Researcher: What is the target, and where does the binder sit?

Modeller: It is the endoribonuclease YoeB from Faecalicoccus. An antibody Fv is modelled against a site of helices, strands and loops that mixes charged and hydrophobic side chains. All structures and binding effects here are computed, not measured.

Researcher: The target sequence is: MTRDLIKNAENEDFKDMRRYESDTEFVYEIYFSKTALEGLKQLEKLNLINQARDLLELIQKDPFAQPPQYNKLVGNLDGFYSHRINIHHRLIYKVYEEEKKIKVLQL

The starting design is: VH: EVQLVQSGAEVKKPGASVKVSCKASGYTFTSYFTHWVRQAPGQGLEWIGGIYLSFRIKVYRRKFQGRVTMTADTSTSTVYMELSSLRSEDTAVYYCARANDNDAFDVWGQGTLVTVSS VL: DVQVTQSPSSLSASVGDRVTITCRSSQSLLSSSGNNDLSWYLHKPGKAPQLLIYEASNRASGVPDRFSGSGSGTDFTLTISSLQPEDFATYYCMQDVKYPITFGQGTKVEIK

The predicted pose of the binder on its target:
């Protein structure tokens, strides 16, 4: 199910997705799938909103910045990246370098 | 009591802009999407876009992209929708609405009539 | 875009009548969470729309038992079991499975 959700989210067109509005300078525009938005609501209920926002601000400037460490995913999720929010939650994203855009696929 | 209260009616000429306010009370408005929906005379409901402040997310229906801007003032719990380059077909009642946890619009403002005429 | 189409566009009915309104979607409204992301609204001129049904079949708080929703996937129904004077209004279905959020064209229920 999680792999299917991420693949379905990857297939959403940027034109149909929701854009993150940063208060700071950024290099990449961040877009959220419907599935990712559902995850954000759950993170807010779990009081993890600040941790998620910190990661969004980080990857918006440099999706490959370390620390904290990102992970390049493999297998069915090859081409995707993740950052841990905590031991149970991850930010899963894909980088579109030519367009300077990031799809957030799951949280 | 959960409530959305909108600004008053506006009359505008073509080419002008209008900014409609939507003041939330009785809940933590940053934790819910606030959507904007309009109804032109004799027409159905049309979604314009939405804003979710906790994660700074904005979404605009494509036909309004470039003409609509949604902002908020957290100190007054108010969301704003500004529509620019107004045309006569933008004449409508504009509603703000809160999306609940199930994404249904469970609380609506009273509506703001915007009339665009030369 | 996901299109939702209501039927009929209008109807005339008497108090006490059973009223059925359908909403048909161009795509499945079943979300990844297993819920049908379809809601129903009542709208009277000069008033704000009112949520009746969410997730196809759940009555919103304060909505009378005479309102019920059913359906799954692409075909959905709002039923008013015994029409009351306050029910003469225009009814809209709305999908939120994908952006843009879209409404049906509306069904006007008028007094016969």
């Amino acid at each position: 199910m999680t792999r299917d959700l991420i693949k379905n989210a990857e297939n959403e067109d940027f034109k149909d997705m929701r854009r993150y509005e940063s208060d700071t300078e950024f290099v990449y525009e961040i877009y959220f799938s419907k599935t990712a938005l559902e995850g954000l609501k759950q993170l807010e209920k779990l009081n993890l909103i600040n941790q998620a926002r910190d990661l969004l601000e980080l990857i918006q400037k440099d999706p490959f910045a370390q620390p904290p460490q990102y992970n390049k995913l493999v297998g069915n999720l090859d081409g995707f990246y993740s950052h841990r929010i905590n031991i149970h939650h991850r930010l899963i994203y894909k980088v579109y370098e030519e367009e300077k855009k990031i799809k957030v696929l799951q949280l | 009591e959960v409530q959305l209260v909108q600004s008053g009616a506006e009359v505008k000429k073509p080419g002008a802009s209008v900014k409609v306010s939507c003041k939330a009370s009785g809940y933590t408005f940053t934790s819910y999407f606030t959507h904007w929906v309009r109804q032109a005379p004799g027409q159905g409901l049309e979604w314009i876009g939405g804003i979710y402040l906790s994660f700074r997310i904005k979404v605009y229906r494509r036909k309004f992209q470039g003409r609509v801007t949604m902002t908020a003032d957290t100190s007054t719990s108010t969301v704003y929708m500004e529509l620019s380059s107004l045309r006569s077909e933008d004449t409508a009642v504009y509603y703000c609405a809160r999306a609940n946890d199930n994404d249904a619009f469970d609380v609506w403002g009273q509506g703001t009539l915007v009339t665009v005429s030369s | 875009d996901v299109q939702v189409t209501q039927s009929p566009s209008s109807l005339s009915a008497s108090v006490g009548d059973r009223v059925t309104i359908t909403c048909r979607s161009s795509q499945s409204l079943l979300s990844s969470s297993g819920n049908n992301d379809l809601s129903w609204y009542l709208h009277k001129p000069g008033k704000a729309p009112q949520l009746l049904i969410y997730e196809a079949s759940n009555r919103a708080s304060g909505v009378p038992d005479r309102f019920s929703g059913s359906g799954s996937g692409t075909d959905f129904t709002l039923t008013i079991s015994s029409l009351q004077p306050e029910d003469f209004a225009t009814y809209y279905c709305m999908q939120d499975v994908k952006y843009p959020i879209t409404f049906g064209q509306g069904t006007k229920v008028e007094i016969k």

Numbering is sequential along each chain. Binder residues carry VH or VL, and all others are the target's. Does VH I57L, in CDR-H2, favour binding or disfavour it?

Modeller: Neither, the prediction suggests, so the start remains the working design. VH Ile57 rests against target Arg18, Phe32 and Leu37. Leucine, equally large and hydrophobic, trades Leu37 for Tyr20, apparently an even exchange here.

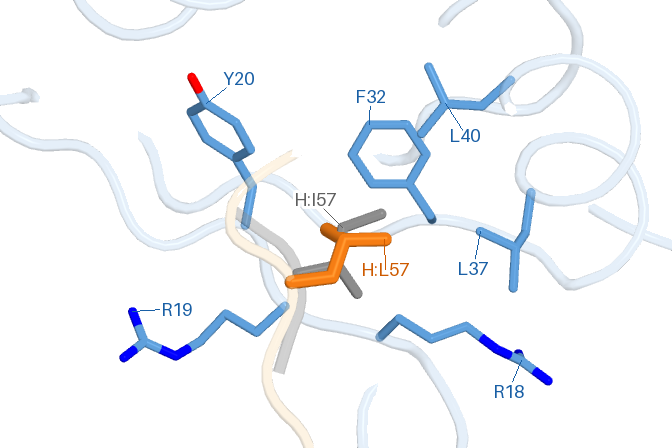
VH I57L near target Arg18, Tyr20, Phe32 and Leu37, with the old side chain gray, the new one orange and target residues blue. Each close-up shows one of several predicted models, with close polar atoms joined by dashes; the description keeps to bonds found in a majority of the models.

Researcher: Would VH S54T, in the same loop, help or hurt the interaction?

Modeller: Neither, really, as modelled, so serine stays. Both residues hydrogen-bond to target Glu44, lie against Ile49 and bond to Arg53 through their backbone. Threonine preserves the hydroxyl, and its extra packing against Glu44 brings no evident benefit.

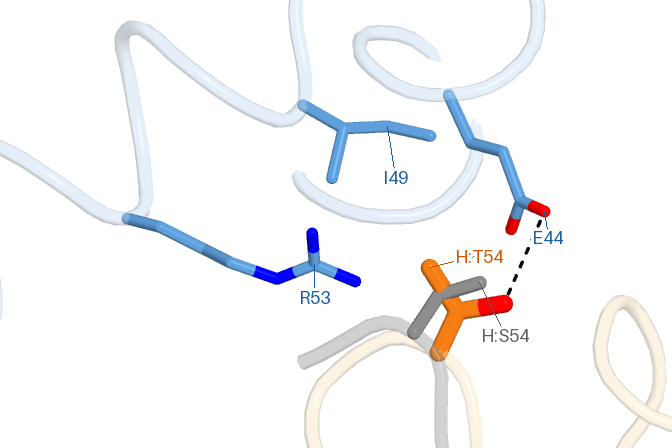
VH S54T beside target Glu44, Ile49 and Arg53.

Researcher: Does VL Y99A, in CDR-L3, strengthen or weaken the complex?

Modeller: It is predicted to do neither and is not kept. The tyrosine leans on target Arg18 and Leu37, whereas alanine only grazes Asp16 and Arg18. However, Arg18 gains packing from VH Phe33 and a salt bridge from VL Asp96, which may compensate.

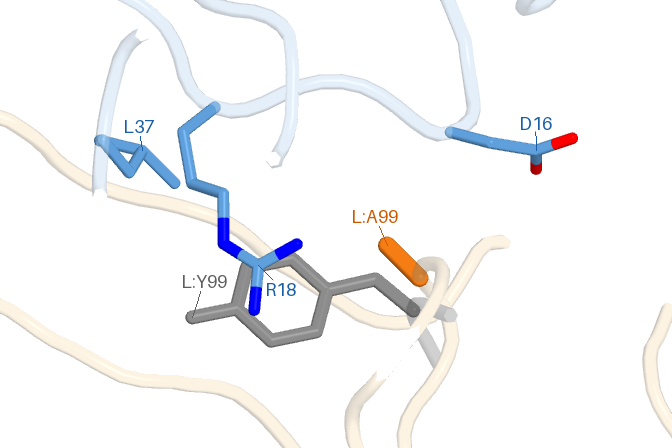
VL Y99A beside target Asp16, Arg18 and Leu37.

Researcher: Is VH S54Y expected to enhance or reduce affinity?

Modeller: It is expected to reduce it, so serine stays. Tyrosine lies against target Glu44 and Ile49 but loses the hydrogen bonds to Glu44 and Arg53. Nearby VH Arg56 also loses its packing with Tyr20 and its salt bridge to Glu57, suggesting that the bulky ring displaces the loop.

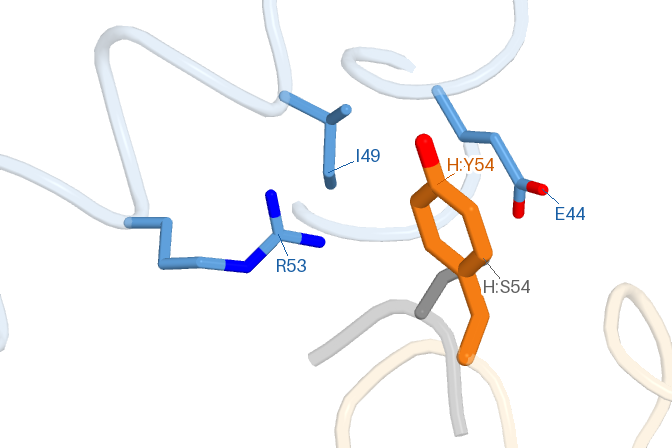
VH S54Y beside target Glu44, Ile49 and Arg53.

Researcher: Is the VL S32D variant, in CDR-L1, worse at binding than the working design?

Modeller: No, it is predicted to be equivalent, and is set aside. Aspartate keeps serine's contact with target Leu5 and adds a hydrogen bond to Thr35. Meanwhile VH Asp103 loses its salt bridge to Lys34, perhaps cancelling the gain.

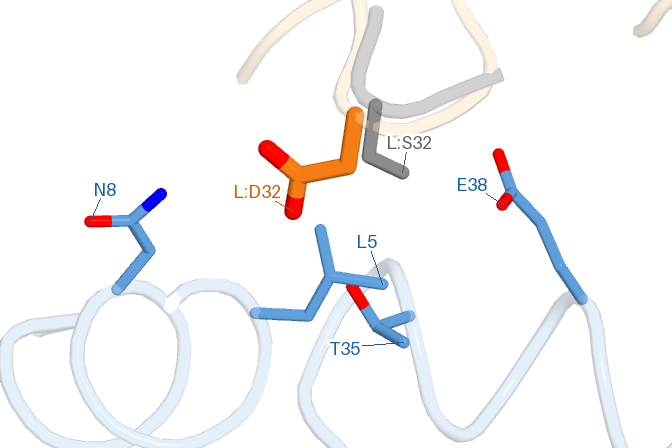
VL S32D beside target Leu5, Asn8, Thr35 and Glu38.

Researcher: What is the net effect of VH Y52G/K58Y with VL V97E?

Modeller: A large predicted loss in binding, with no reliable placement on the target, so none is kept. Beforehand, in CDR-H2, VH Tyr52 meets target Lys41 and hydrogen-bonds to Glu44, while VH Lys58 rests on Glu21. VL Val97, in CDR-L3, just brushes Lys34. Glycine may remove support and loosen the loop, but the three effects cannot be separated.

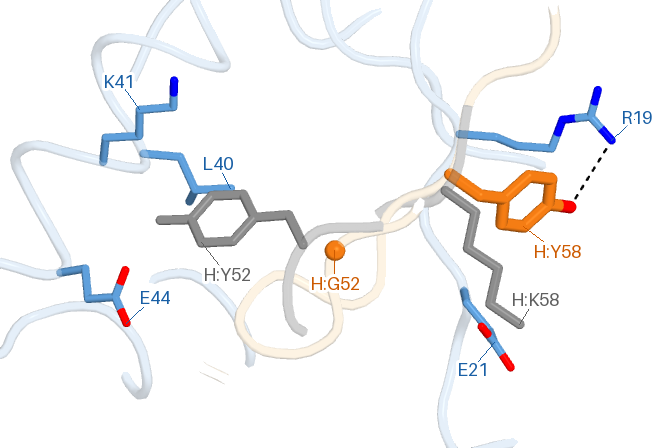
VH Y52G/K58Y among target Arg19, Glu21, Lys41 and Glu44.

Researcher: Does VH F55D favour binding or disfavour it?

Modeller: It strongly disfavours predicted binding and is dropped. VH Phe55, in CDR-H2, nestles among target Leu40, Ile49, Ala52 and Arg53. With aspartate no trustworthy complex emerges, probably because a small charged group neither fills this largely hydrophobic patch nor tolerates burial there.

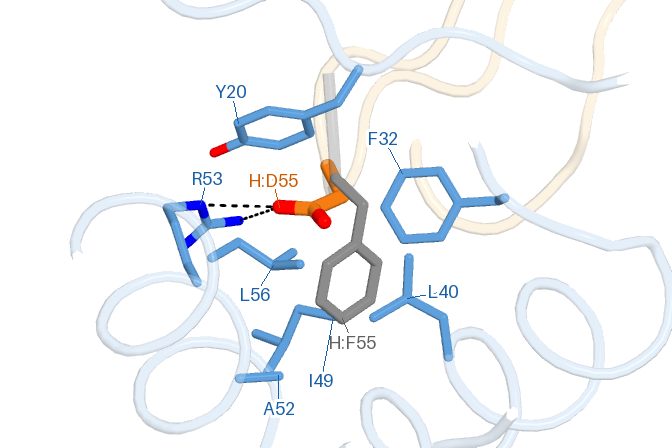
VH F55D among target Leu40, Ile49, Ala52 and Arg53.

Researcher: Would VH T28N/A99L with VL K98H help or hurt?

Modeller: Neither, by prediction, and the working design stands. VH position 28 in CDR-H1 and VL position 98 in CDR-L3 make no lasting target contact before or after. In CDR-H3, VH Leu99 reaches further than alanine but only skims target Lys41. These positions seem peripheral.

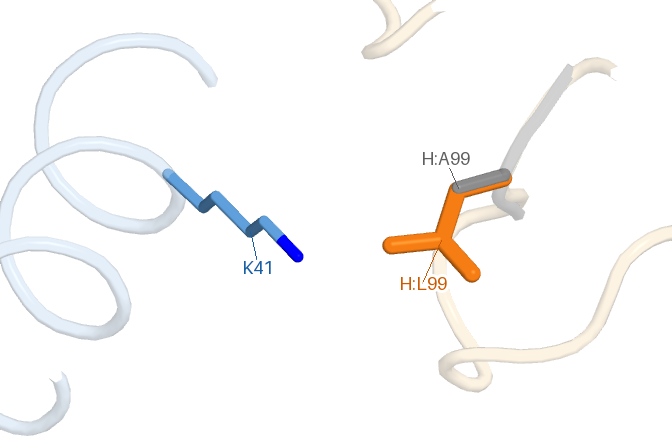
VH A99L beside target Lys41.

Researcher: Does VH Y52R/S54N with VL Y99N strengthen or weaken the complex?

Modeller: It strengthens the modelled complex and becomes the working design. VH Arg52 forms a salt bridge with target Glu44, replacing tyrosine's hydrogen bond there and its packing against Lys41. VH Asn54 keeps the bonds to Glu44 and Arg53 but leaves Ile49. VL Asn99 gives up Arg18 and Leu37 to touch Asp16 and hydrogen-bond to the Met17 backbone. The new charge pair is a plausible contributor, though no change is tested alone.

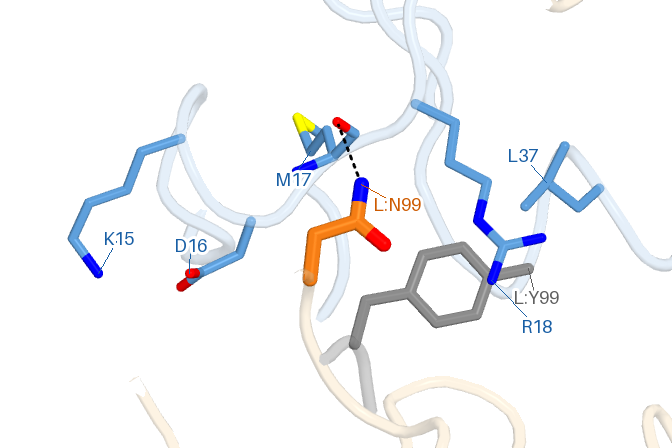
VL Y99N beside target Asp16, Met17, Arg18 and Leu37.

Researcher: Is VH R52K expected to enhance or reduce affinity?

Modeller: It is expected to do neither, so arginine stays. Lysine preserves the salt bridge to target Glu44 and adds contact with Leu40, while VH Asp101 loses its bridge to Lys45. Either positive side chain appears to suit Glu44.

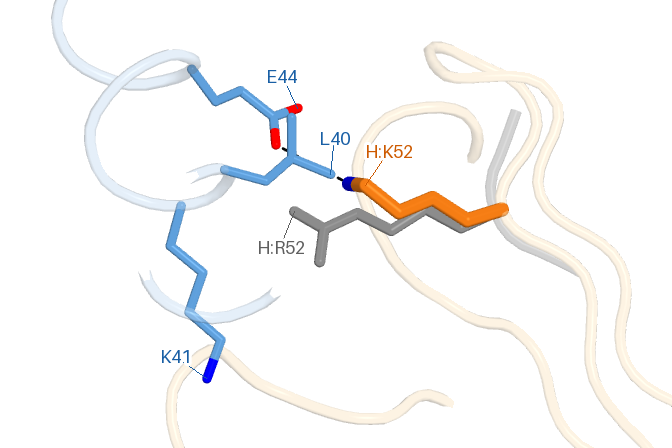
VH R52K beside target Leu40, Lys41 and Glu44.

Researcher: Is the VH T30R/N54H/K58Y variant worse at binding than the working design?

Modeller: Yes, it is predicted to be worse, and is dropped. VH Arg30, in CDR-H1, loses threonine's faint touch on target Glu44. VH His54 lacks asparagine's hydrogen bonds to Glu44 and Arg53. VH Tyr58 keeps the Glu21 contact and adds hydrogen bonds with Arg19. The losses echo VH S54Y, so a ring at that position is a suspect, though an unproven one.

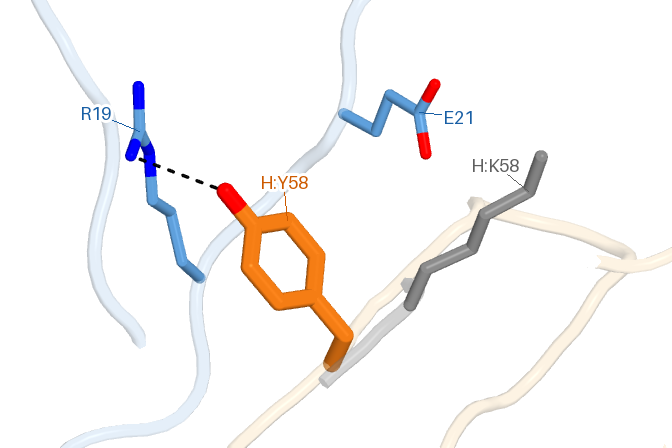
VH K58Y beside target Arg19 and Glu21.

Researcher: What is the net effect of VH S31M, in CDR-H1?

Modeller: No net effect on computed binding, so it is not adopted. Serine's hydrogen bond to target Glu44 gives way to methionine packing against the same residue, and VH Lys58 gains a salt bridge to Glu21. That hydrogen bond seems replaceable.

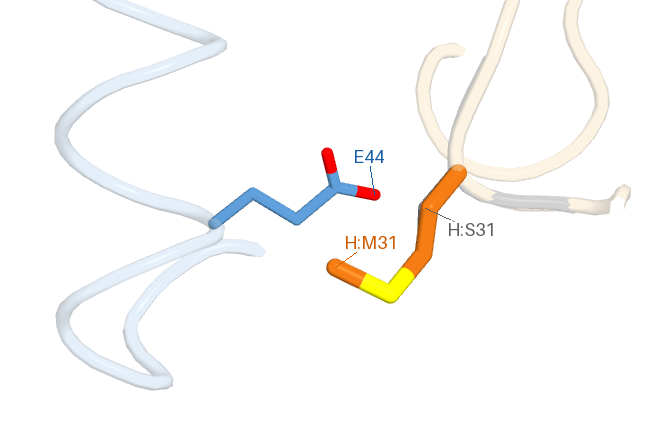
VH S31M beside target Glu44.

Researcher: Does VH S31A/I57L/D101E favour binding or disfavour it?

Modeller: It disfavours it in the prediction and is not kept. VH Ala31 lacks the hydroxyl that bonds to target Glu44. VH Leu57 adds Tyr20 to isoleucine's Phe32 contact. In CDR-H3, VH Asp101 has a backbone hydrogen bond to Lys41 and a salt bridge to Lys45, whereas the longer glutamate hardly reaches Lys41. The polar losses together may outweigh the added packing.

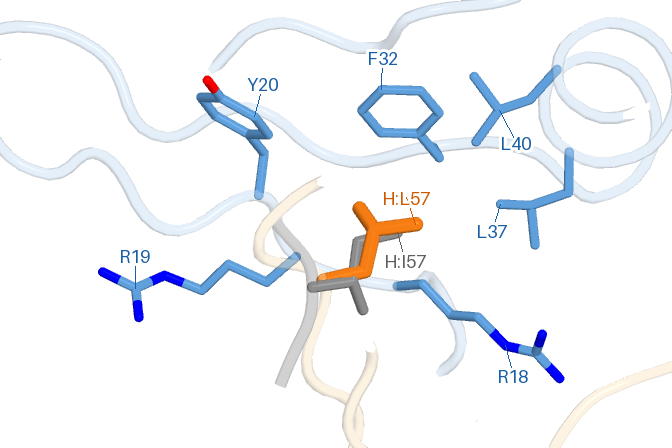
VH I57L among target Arg18, Tyr20, Phe32 and Leu37.

Researcher: Would VH F55Y help or hurt the interaction?

Modeller: It is predicted to help greatly, and joins the working design. Tyrosine retains phenylalanine's current contacts with target Leu40, Lys41, Glu44 and Ile49, adds Leu37, and hydrogen-bonds to Glu44 and the Lys41 backbone. VH Ser31 loses its bond to Glu44 and VH Asp101 its bridge to Lys45, but VH Lys58 gains a backbone pairing with Arg19. Unlike aspartate, tyrosine offers a polar group while keeping the ring, which probably explains the gain.

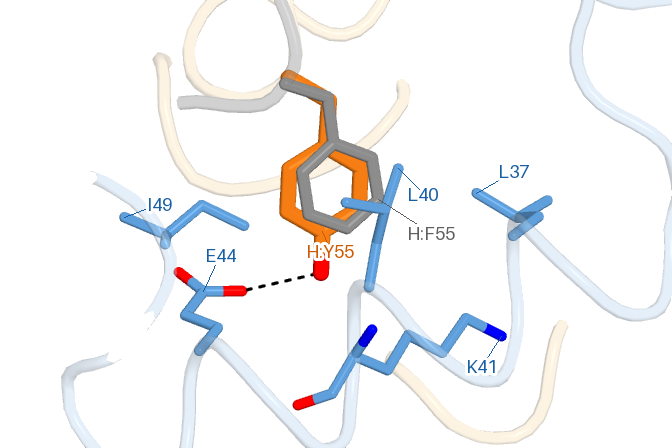
VH F55Y among target Leu37, Leu40, Lys41, Glu44 and Ile49.

Researcher: Does VH I57V with VL N99S/P100A strengthen or weaken the complex?

Modeller: It weakens the predicted complex and is set aside. VH Val57 still touches target Arg18 and Phe32. VL Ser99 stays against Asp16 but swaps asparagine's bond to that backbone for one from its own backbone to Arg18. VL position 100 has no stable contact either way. VH Phe33 and VH Tyr55 both lose Leu37, so looser packing may be responsible, although removing proline could also relax CDR-L3.

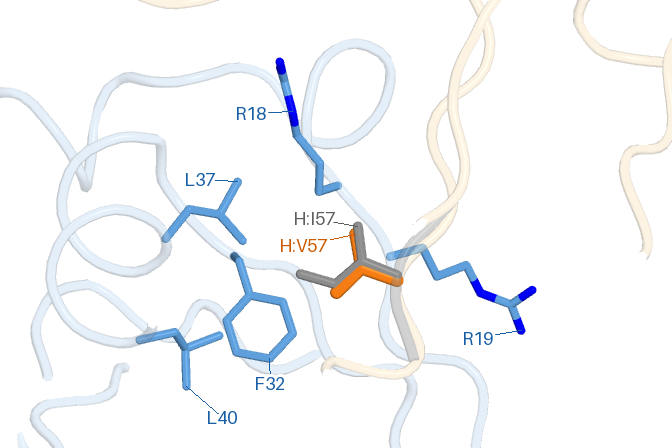
VH I57V among target Arg18, Phe32 and Leu37.

Researcher: Is VH I57S/D103E with VL N99E expected to enhance or reduce affinity?

Modeller: It is expected to reduce it sharply, so the working design stands. No dependable bound arrangement emerges, leaving only the old contacts as clues. VH Ile57 lies against target Arg18 and Phe32, VH Asp103 in CDR-H3 bridges to Lys34 and Lys41, and VL Asn99 bonds to the Asp16 backbone. Serine removes hydrophobic bulk, VH Glu103 may misalign the bridges, and VL Glu99 could repel Asp16.

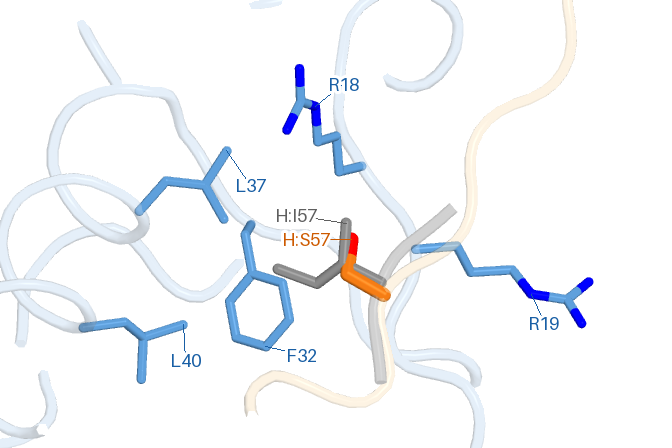
VH I57S among target Arg18, Phe32, Leu37 and Leu40.

Researcher: Is VH I57L alone worse at binding than the present working design?

Modeller: No, it is predicted to be better, and is carried forward. Leucine keeps target Arg18 and Phe32 and adds Tyr20. Salt bridges appear from VH Lys58 to Glu21 and from VL Asp37 to Lys34, though VH Tyr55 loses its bond to the Lys41 backbone. In the starting design, this change costs the position its Leu37 contact. Here it has none to lose, which may explain the different outcome.

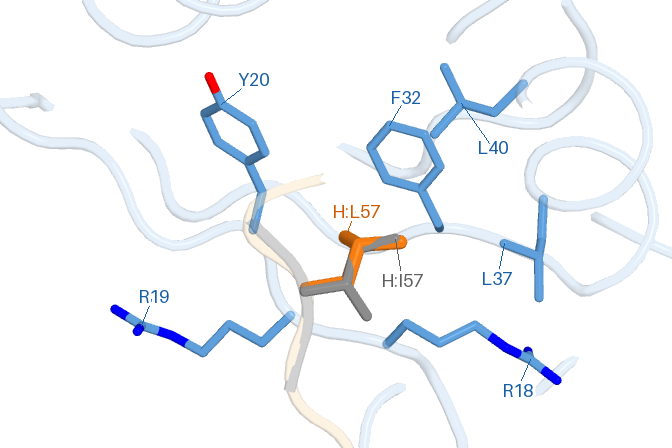
VH I57L among target Arg18, Tyr20 and Phe32.

Researcher: What is the net effect of VH L57G?

Modeller: A large loss in predicted binding, so leucine stays. Glycine has no side chain to lay against target Arg18, Tyr20 and Phe32, and the variant cannot be placed with confidence. An unfilled patch and a floppier loop are both plausible causes.

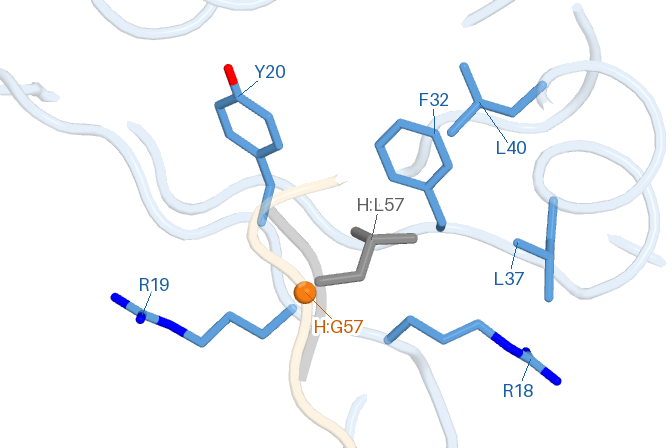
VH L57G, laid onto the earlier design's pose, among target Arg18, Tyr20 and Phe32.

Researcher: Which design is best overall?

Modeller: The one carrying VH Y52R/S54N/F55Y/I57L and VL Y99N. It is predicted to bind far better than the start, with a confidently modelled interface.

Its sequence is: VH: EVQLVQSGAEVKKPGASVKVSCKASGYTFTSYFTHWVRQAPGQGLEWIGGIRLNYRLKVYRRKFQGRVTMTADTSTSTVYMELSSLRSEDTAVYYCARANDNDAFDVWGQGTLVTVSS VL: DVQVTQSPSSLSASVGDRVTITCRSSQSLLSSSGNNDLSWYLHKPGKAPQLLIYEASNRASGVPDRFSGSGSGTDFTLTISSLQPEDFATYYCMQDVKNPITFGQGTKVEIK

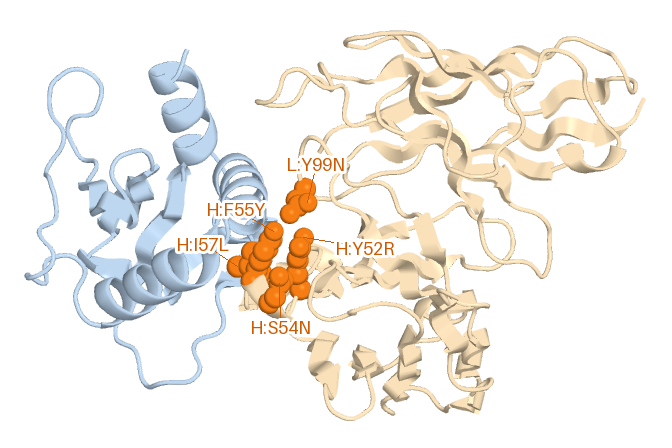
The whole final complex, with the target pale blue, the binder pale orange and side chains that differ from the start as orange spheres.

Researcher: What does this target want from a binder?

Modeller: The predictions favour an interface centred on CDR-H2. VH position 55 suits an aromatic ring, preferably tyrosine, which covers target Leu37, Leu40 and Ile49 while bonding to Glu44. VH position 57 suits a sizeable aliphatic residue against Arg18, Tyr20 and Phe32, with leucine ahead only in the later setting. Around Glu44, arginine or lysine fits at VH position 52, and a compact hydrogen-bonding residue at VH position 54.

Complementary charges surround this core in the model, although their individual worth is untested. VH Arg56 pairs with target Asp23 and Glu57, VH Lys58 with Glu21, framework VH Arg62 with Asp13 and Asp16, and VH Asp103 with Lys34 and Lys41. Neutral VL Asn99 bonds to the Asp16 backbone.

The predictions argue against aspartate at VH position 55, glycine at VH position 57 and a bulky ring at VH position 54. Glycine at VH position 52, valine or serine at VH position 57, and lengthening the CDR-H3 aspartates also look risky, but that evidence comes only from combined changes.